# Reading an Interface Side Chain by Side Chain: A Minibinder Against an OmpA Family Protein

The target was a bacterial OmpA family protein, a fold best known for gripping the cell wall. The chosen site posed a mixed chemical problem. One part was greasy and shallow, lined by small or nonpolar residues such as V9, A49, V50, A52, V90 and L92. Beside it sat two arginines, R46 and R88, with an acidic residue, E82, close by. A binder had to cover the greasy part snugly while coping with concentrated positive charge.

The target sequence was: MLPESEPTVAEVVTLLQQNPALRLGVQGHTDNAGTPAHNQQLSEGRARAVVASLTQAGIAAGRLQATGFGQTMPLADNTTEEGKAQNRRVELVKL

The binder was a 91-residue helical minibinder, and its starting sequence was: SDEEVAADILKDLIDFLERAKDKEKAKEAIEYLKEMAKAETIEEVEEIKKKLIKLARELFDKKKYLNFVLQLPALIYLYESRIKEREREQQ

This is the structural model for those sequences.
């Protein structure tokens, strides 16, 4: 597997500053513990808090979109604790 | 609520640290997170942030460090927002 080159918050801010037309989606996700409605709210809140931290760092809010997916988009097995830990995440996507 | 979101993120970050291989540094980082949750000034939160980032770089490979660093600013935003709200109420 190739070395990981994941951006940090500072690198995300730098990327957006260097590319004025770039817009990013911030996507929140949960595991399947709890209710779907509660997990939707939590995932939306995580995504909004990440966007807020980026706008506090100087990025215009119109360049960022916060979306919560609750538990509906697992990337790993929700029957194991390791899989649940992988599903509790925030992802960045190009818009 | 913002309080529920902050509690949820805090729980996830602690769980994330508990899975680290270096148990002593993970314990130290968890104590800093708990201290941050109780912080009453922006300066306290920011000072603890510096310590947490340093420990996270020592604890995790680059991919795991990135996930921690994306969620920690969100938690900090929520804690600092609550502190600012409390300061307004005291005026």
């Amino acid at each position: 597997m190739l070395p990981e080159s994941e951006p940090t918050v500072a690198e995300v801010v730098t990327l957006l500053q260097q590319n004025p037309a770039l817009r990013l989606g911030v996507q929140g996700h949960t595991d399947n513990a709890g209710t779907p409605a509660h997990n939707q709210q939590l995932s939306e809140g995580r995504a909004r808090a990440v966007v807020a931290s980026l706008t506090q760092a100087g990025i215009a809010a119109g360049r960022l979109q916060a979306t919560g997916f609750g538990q509906t988009m697992p990337l790993a097995d929700n029957t194991t604790e390791e899989g649940k830990a992988q599903n509790r995440r925030v992802e960045l996507v190009k818009l | 609520s913002d309080e529920e979101v902050a509690a949820d993120i805090l729980k996830d970050l602690i769980d994330f640290l508990e899975r680290a291989k270096d148990k002593e540094k993970a314990k130290e980082a968890i104590e800093y997170l708990k201290e941050m949750a109780k912080a009453e000034t922006i300066e306290e939160v920011e000072e603890i942030k510096k310590k947490l980032i340093k420990l996270a770089r020592e604890l995790f490979d680059k991919k795991k460090y990135l996930n921690f660093v994306l969620q920690l600013p969100a938690l900090i935003y929520l804690y600092e927002s609550r502190i600012k709200e409390r300061e307004r109420e005291q005026q």

Two of its helices faced the target. From helix 1, V5, D8, I9, D12, D15 and R19 reached G45, L42, R46, R88 and the acidic edge. From helix 4, L66, L70, Q71, P73, A74, Y77 and L78 covered most of the nonpolar surface.

Every structure and every verdict on binding below is a computed prediction drawn from a modeled interface, not a laboratory measurement. Each round altered the parent sequence, meaning the best design so far, and a change was carried forward only if it was predicted to improve on that parent.

## 1. D8->S

The first round made the substitution D8->S, on helix 1. Here D8->S was predicted to keep binding steady, so the parent sequence stayed as it was. D8 had touched the target's L42 and formed a salt bridge with R46. S8 still touched L42 and held R46 through a hydrogen bond instead. That polar link may have made up for the lost charge pairing.

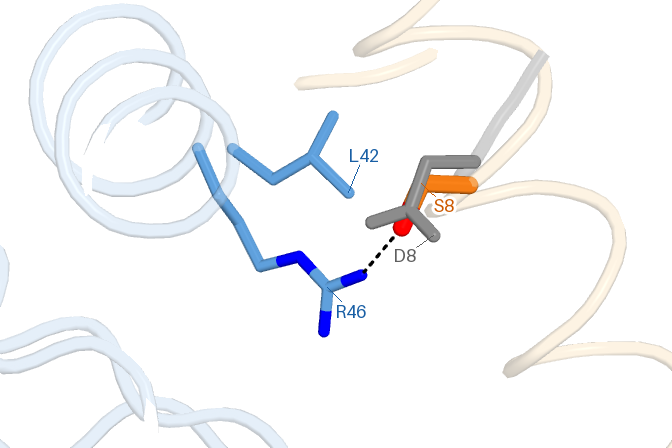
Close-up of D8->S near the target's L42 and R46, with the old side chain in gray, the new one in orange and the target's residues in blue. Here and below, any dashes link polar atoms that lie close in one sampled model; a bond that most other predictions lack is treated as absent in the text.

## 2. Y77->F

This round made the substitution Y77->F, on helix 4. Comment attached to Y77->F: it seemed not to matter for predicted binding, and the parent was kept. Both Y77 and F77 rested against the target's A52. The two side chains differ only by a hydroxyl group, which had no recorded hydrogen bond to the target, so the aromatic ring was probably the part that counted.

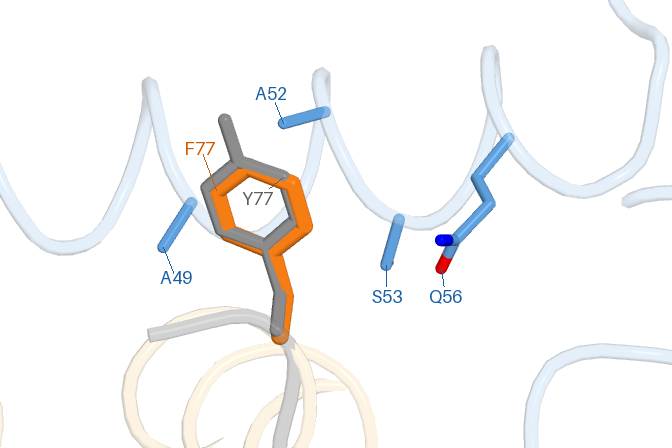
Close-up of Y77->F beside the target's A49, A52, S53 and Q56.

## 3. L78->F

Next came L78->F, one position further along helix 4. Given L78->F, the binder would likely bind the target worse, according to the model, and the parent was unchanged. L78 had nestled against the target's A49, whereas F78 held no lasting contact. Elsewhere, D8 exchanged its salt bridge with R46 for a hydrogen bond to H38, and Q71 and P73 lost their contacts with V90 and V9. The bulkier ring probably suited this spot less well than leucine.

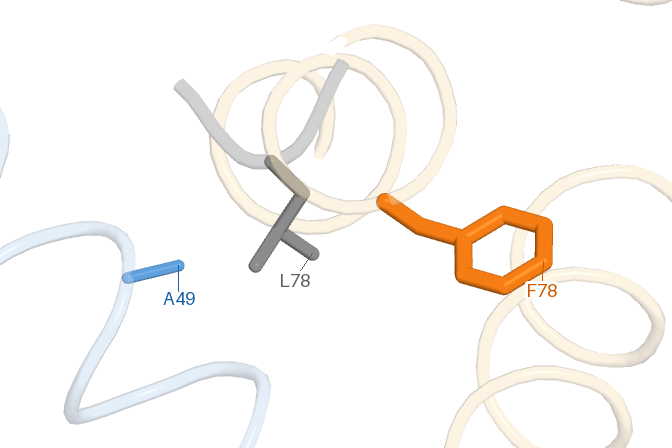
Close-up of L78->F and the target's A49.

## 4. V5->A with L78->I

Two substitutions were made together: V5->A on helix 1 and L78->I on helix 4. Summary line: V5->A with L78->I, and predicted binding to the target. Direction: downward, by a large margin. The parent stayed in place. V5 had pressed against the target's G45, but A5 made only a faint contact with L42. I78 lost the A49 contact that L78 had made. The whole binder also shifted in the model. Less nonpolar contact may explain the drop, though the pair cannot show which substitution mattered more.

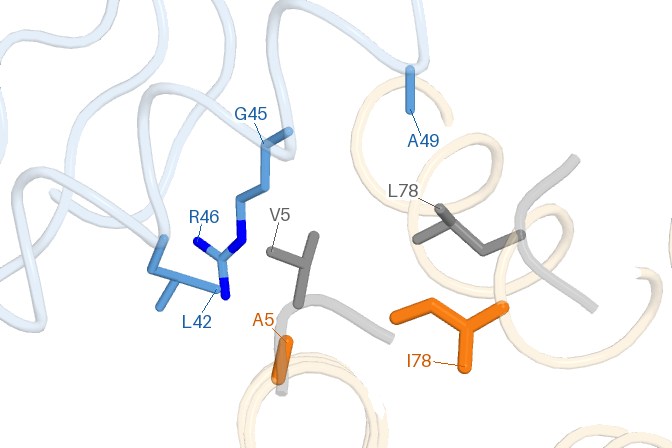
Close-up of V5->A and L78->I around the target's L42, G45, R46 and A49.

## 5. L66->R

This round made the substitution L66->R, on helix 4. Honestly, the L66->R mutant looked like an improvement, as far as prediction goes, and it became the parent sequence. Both L66 and R66 lay against the target's P7, so the direct contact hardly changed. Nearby, the side chain of N67 gained a hydrogen bond to the backbone of R88. That new bond may have contributed, but the contacts do not fully account for the gain.

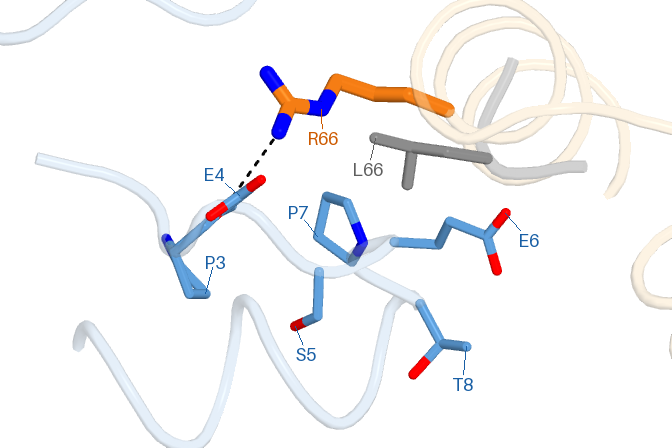
Close-up of L66->R near the target's P3, E4, S5, E6, P7 and T8.

## 6. L70->Y with Y79->L

Starting from the parent with R66, this round paired L70->Y with Y79->L, both on helix 4. Here's my read on the pair: probably no real difference in predicted affinity. Neither was carried forward. L70 had touched the target's L92, and Y70 reached both V90 and L92. Position 79 had no lasting target contact before or after. Meanwhile, N67 lost its hydrogen bonds to the backbone of R88 and V90. The wider aromatic contact and those lost bonds may have offset each other.

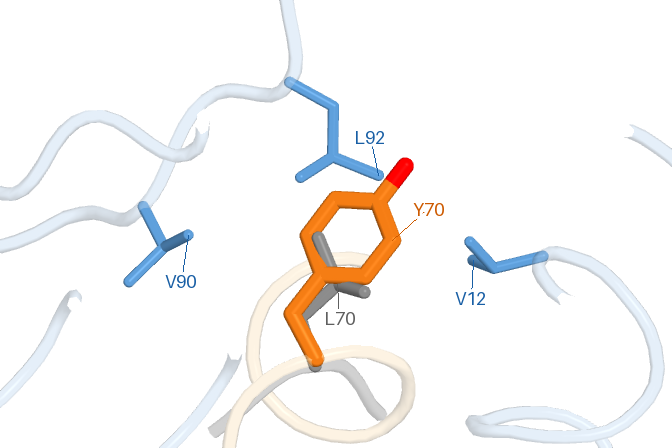
Close-up of L70->Y against the target's V12, V90 and L92.

## 7. D12->A with V69->A

This round combined D12->A on helix 1 with V69->A on helix 4. Here the pair was predicted to raise binding, and both substitutions joined R66 in the parent sequence. D12 had formed salt bridges with the target's R46 and R88; A12 kept only a contact with R88. At position 69, a contact with T8 faded to almost nothing. Q71, however, gained a side-chain hydrogen bond to the backbone of R88, while N67 lost its own bond there. One possible reason is that a small side chain at 12 eased a crowded spot, but the pair does not reveal which substitution helped.

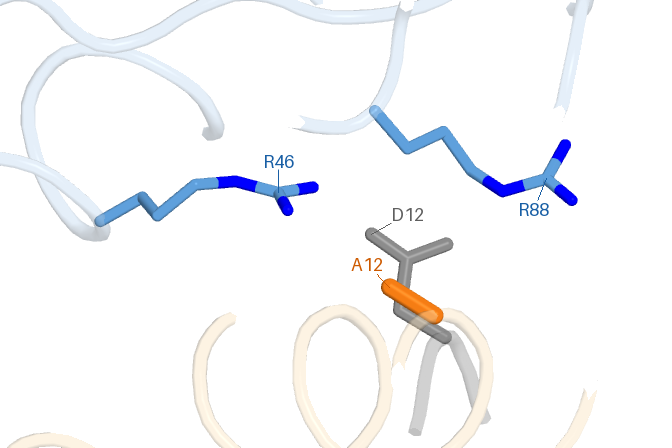
Close-up of D12->A beside the target's R46 and R88.

## 8. I53->M

This round made the substitution I53->M, on helix 3. Comment attached to I53->M: it seemed not to matter for predicted binding, so the parent was retained. Neither I53 nor M53 had a lasting contact with the target, which fits the flat result. Small changes appeared elsewhere: R66 touched E6, and Q71 lost its hydrogen bond to the backbone of R88.

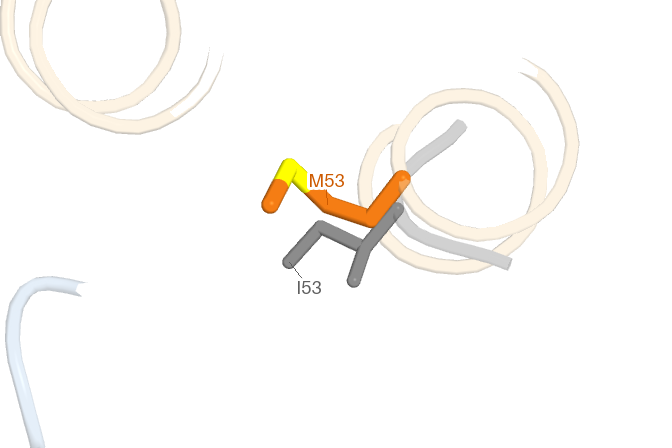
Close-up of I53->M, where no target residue is close enough to be drawn.

## 9. A12->E

Position 12 was changed again, this time by A12->E. Given A12->E, the binder would likely bind the target worse, according to the model, and A12 was kept. A12 had rested on the target's R88; E12 did the same and added a salt bridge to it. Yet R19 lost its contact with E82, and Q71 lost its hydrogen bond to the backbone of R88. The larger side chain may have cost more in its surroundings than the new charge pair returned.

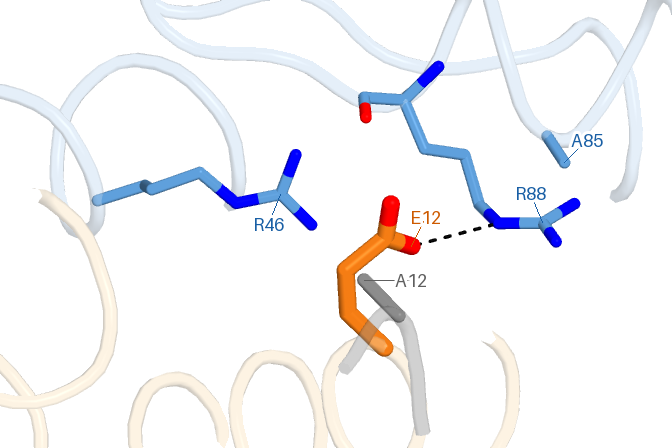
Close-up of A12->E near the target's R46, A85 and R88.

## 10. A12->R

The same position then received A12->R. Summary line: A12->R and predicted binding to the target. Direction: downward, by a large margin. A12 remained in the parent. R12 still touched the target's R88, but its positive charge now lay close to both R46 and R88. R19 also came near R88 with the same charge. Repulsion between like charges, on top of the extra bulk, probably explains the fall.

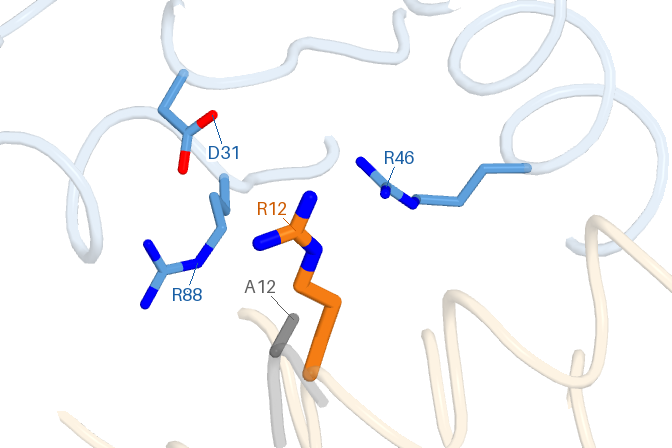
Close-up of A12->R near the target's D31, R46 and R88.

## 11. I9->T

This round made the substitution I9->T, on helix 1. Honestly, the I9->T mutant looked like a step backward in predicted binding, and the parent was kept. I9 had lain against the target's R46, while T9 made only slight contact with it. V5 picked up a contact with R46, apparently without making good the loss. Threonine is smaller and more polar than isoleucine, so it probably offered less nonpolar cover.

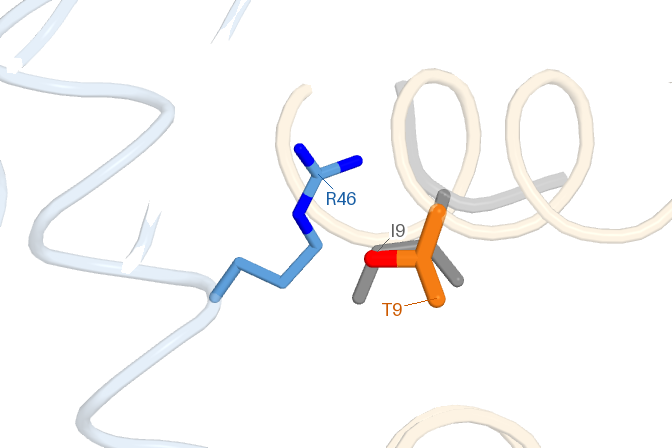
Close-up of I9->T and the target's R46.

## 12. K64->A with L70->Y

Two helix 4 substitutions came together here: K64->A and L70->Y. Here's my read on the pair: probably a loss in predicted affinity. The parent did not change. K64 and A64 both lacked a lasting target contact. Y70 again touched V90 as well as L92, where L70 had touched L92 alone. The contacts therefore do not explain the decline, and the pairing leaves its source open.

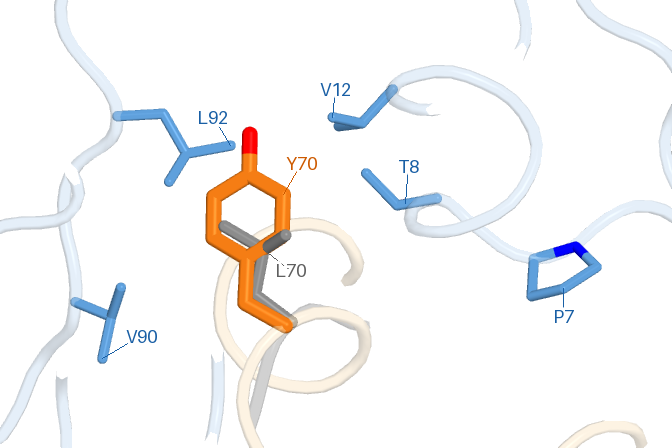
Close-up of L70->Y near the target's P7, T8, V12, V90 and L92.

## 13. A74->D

This round made the substitution A74->D, on helix 4. Here A74->D was predicted to lower binding by a large margin, so A74 stayed. A74 had sat against the target's A49 and V50. With D74, the model gave no trustworthy placement of the binder, so its contacts cannot be compared. A negative charge facing two nonpolar residues is a likely reason.

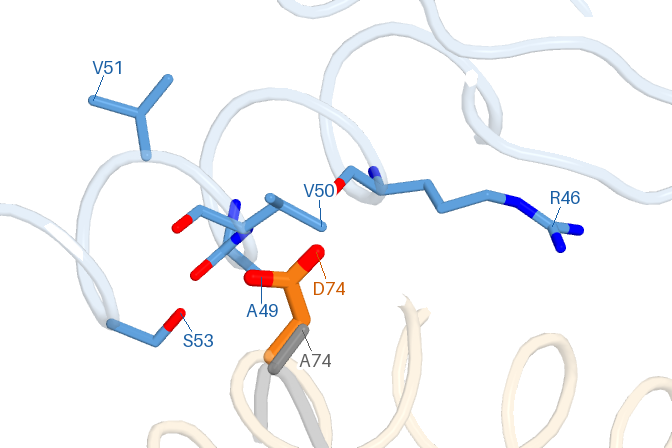
Close-up of A74->D, with the variant laid onto the earlier design's pose, near the target's R46, A49, V50, V51 and S53.

## 14. L70->V with Q71->M

Neighboring positions on helix 4 changed together: L70->V and Q71->M. Comment attached to the pair: it seemed to hurt predicted binding badly, and neither was kept. L70 had touched the target's L92, whereas V70 touched V50 and V90. Q71 had touched R46 and V90 and formed side-chain hydrogen bonds to R46 and the backbone of R88. M71 kept only the V90 contact. Methionine cannot replace glutamine's hydrogen bonds, a probable part of the loss, though the shorter side chain at 70 may share it.

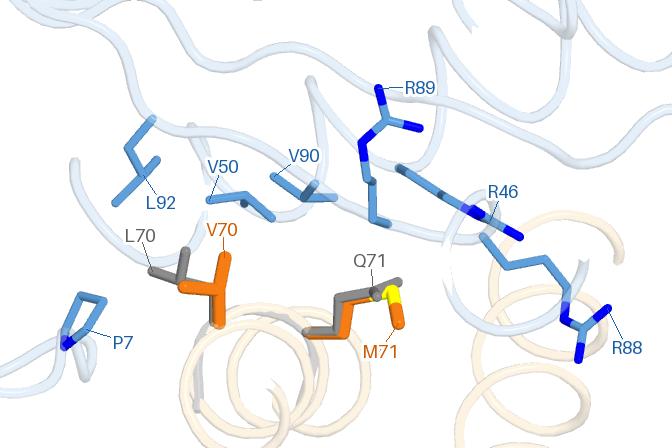
Close-up of L70->V and Q71->M around the target's P7, R46, V50, R88, R89, V90 and L92.

## 15. D15->W

This round made the substitution D15->W, on helix 1. Given D15->W, the binder would likely bind the target worse, according to the model, and D15 was retained. D15 had both touched the target's R88 and formed a salt bridge with it. W15 touched R88 and E81 but carried no charge. The added aromatic surface probably did not repay the lost salt bridge.

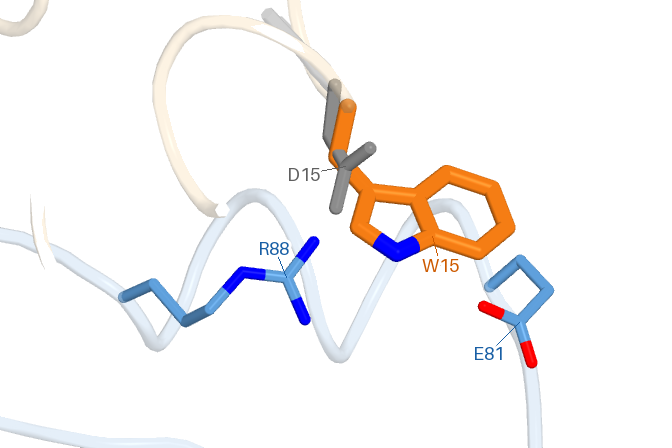
Close-up of D15->W beside the target's E81 and R88.

## 16. R66->K with L78->F

This round joined R66->K and L78->F, both on helix 4. Summary line: R66->K with L78->F, and predicted binding to the target. Direction: downward. Neither was adopted. Position 66 had no lasting target contact in either version. L78 and F78 both touched A49, and K64 gained a salt bridge with E82. The contacts alone do not explain the decline. L78->F had also looked worse by itself in round 3, so it may have contributed here, but the pair does not prove it.

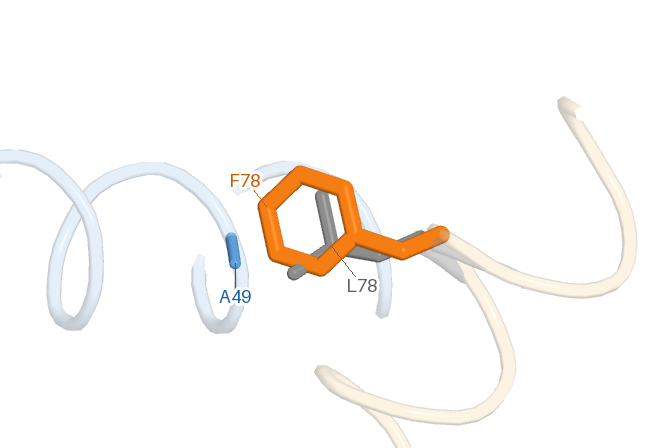
Close-up of L78->F and the target's A49.

## The Best Design

The overall best was the parent left by round 7, carrying L66->R, D12->A and V69->A. It was predicted to bind far better than the starting design, with a confidently modeled interface. Its sequence was: SDEEVAADILKALIDFLERAKDKEKAKEAIEYLKEMAKAETIEEVEEIKKKLIKLARELFDKKKYRNFALQLPALIYLYESRIKEREREQQ

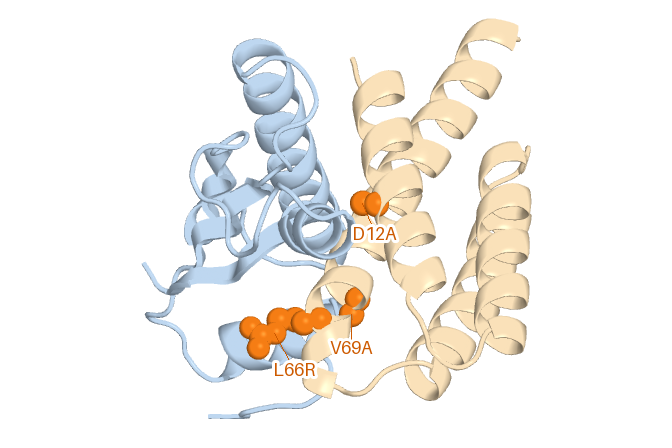
The whole final complex, with the target in pale blue, the binder in pale orange and the side chains that differ from the start as orange spheres.

## What This Target Wants From a Binder

The predictions favor a close nonpolar fit on helix 4. Position 74 wants a small, uncharged residue against A49 and V50. Position 78 favors leucine: phenylalanine ranked worse even when it kept the A49 contact, and isoleucine was tried only alongside V5->A. Position 77 needs an aromatic ring against A52, with or without the hydroxyl. Position 70 should stay nonpolar or aromatic; tyrosine's results depended on its partners, and valine was tested only with a change at 71. Glutamine at 71 appears valuable for its hydrogen bonds to R46 and the backbone of R88, though that too rests on a paired test.

On helix 1, the arginines call for care more than for as much negative charge as possible. Position 15 favors aspartate, which pairs with R88. Position 8 can use either aspartate or serine to hold R46. Position 12 favors alanine: glutamate ranked worse despite its salt bridge, and arginine far worse. Position 9 favors isoleucine over threonine, while valine at 5 probably helps by covering G45.

Arginine at position 66 is favored over leucine, for reasons the contacts only partly reveal. The benefit of alanine at 69 remains unproven, since it arrived together with D12->A. Above all, the predictions advise against adding positive charge beside R46 and R88, placing a charge against A49 and V50, or assuming that one more salt bridge will always help.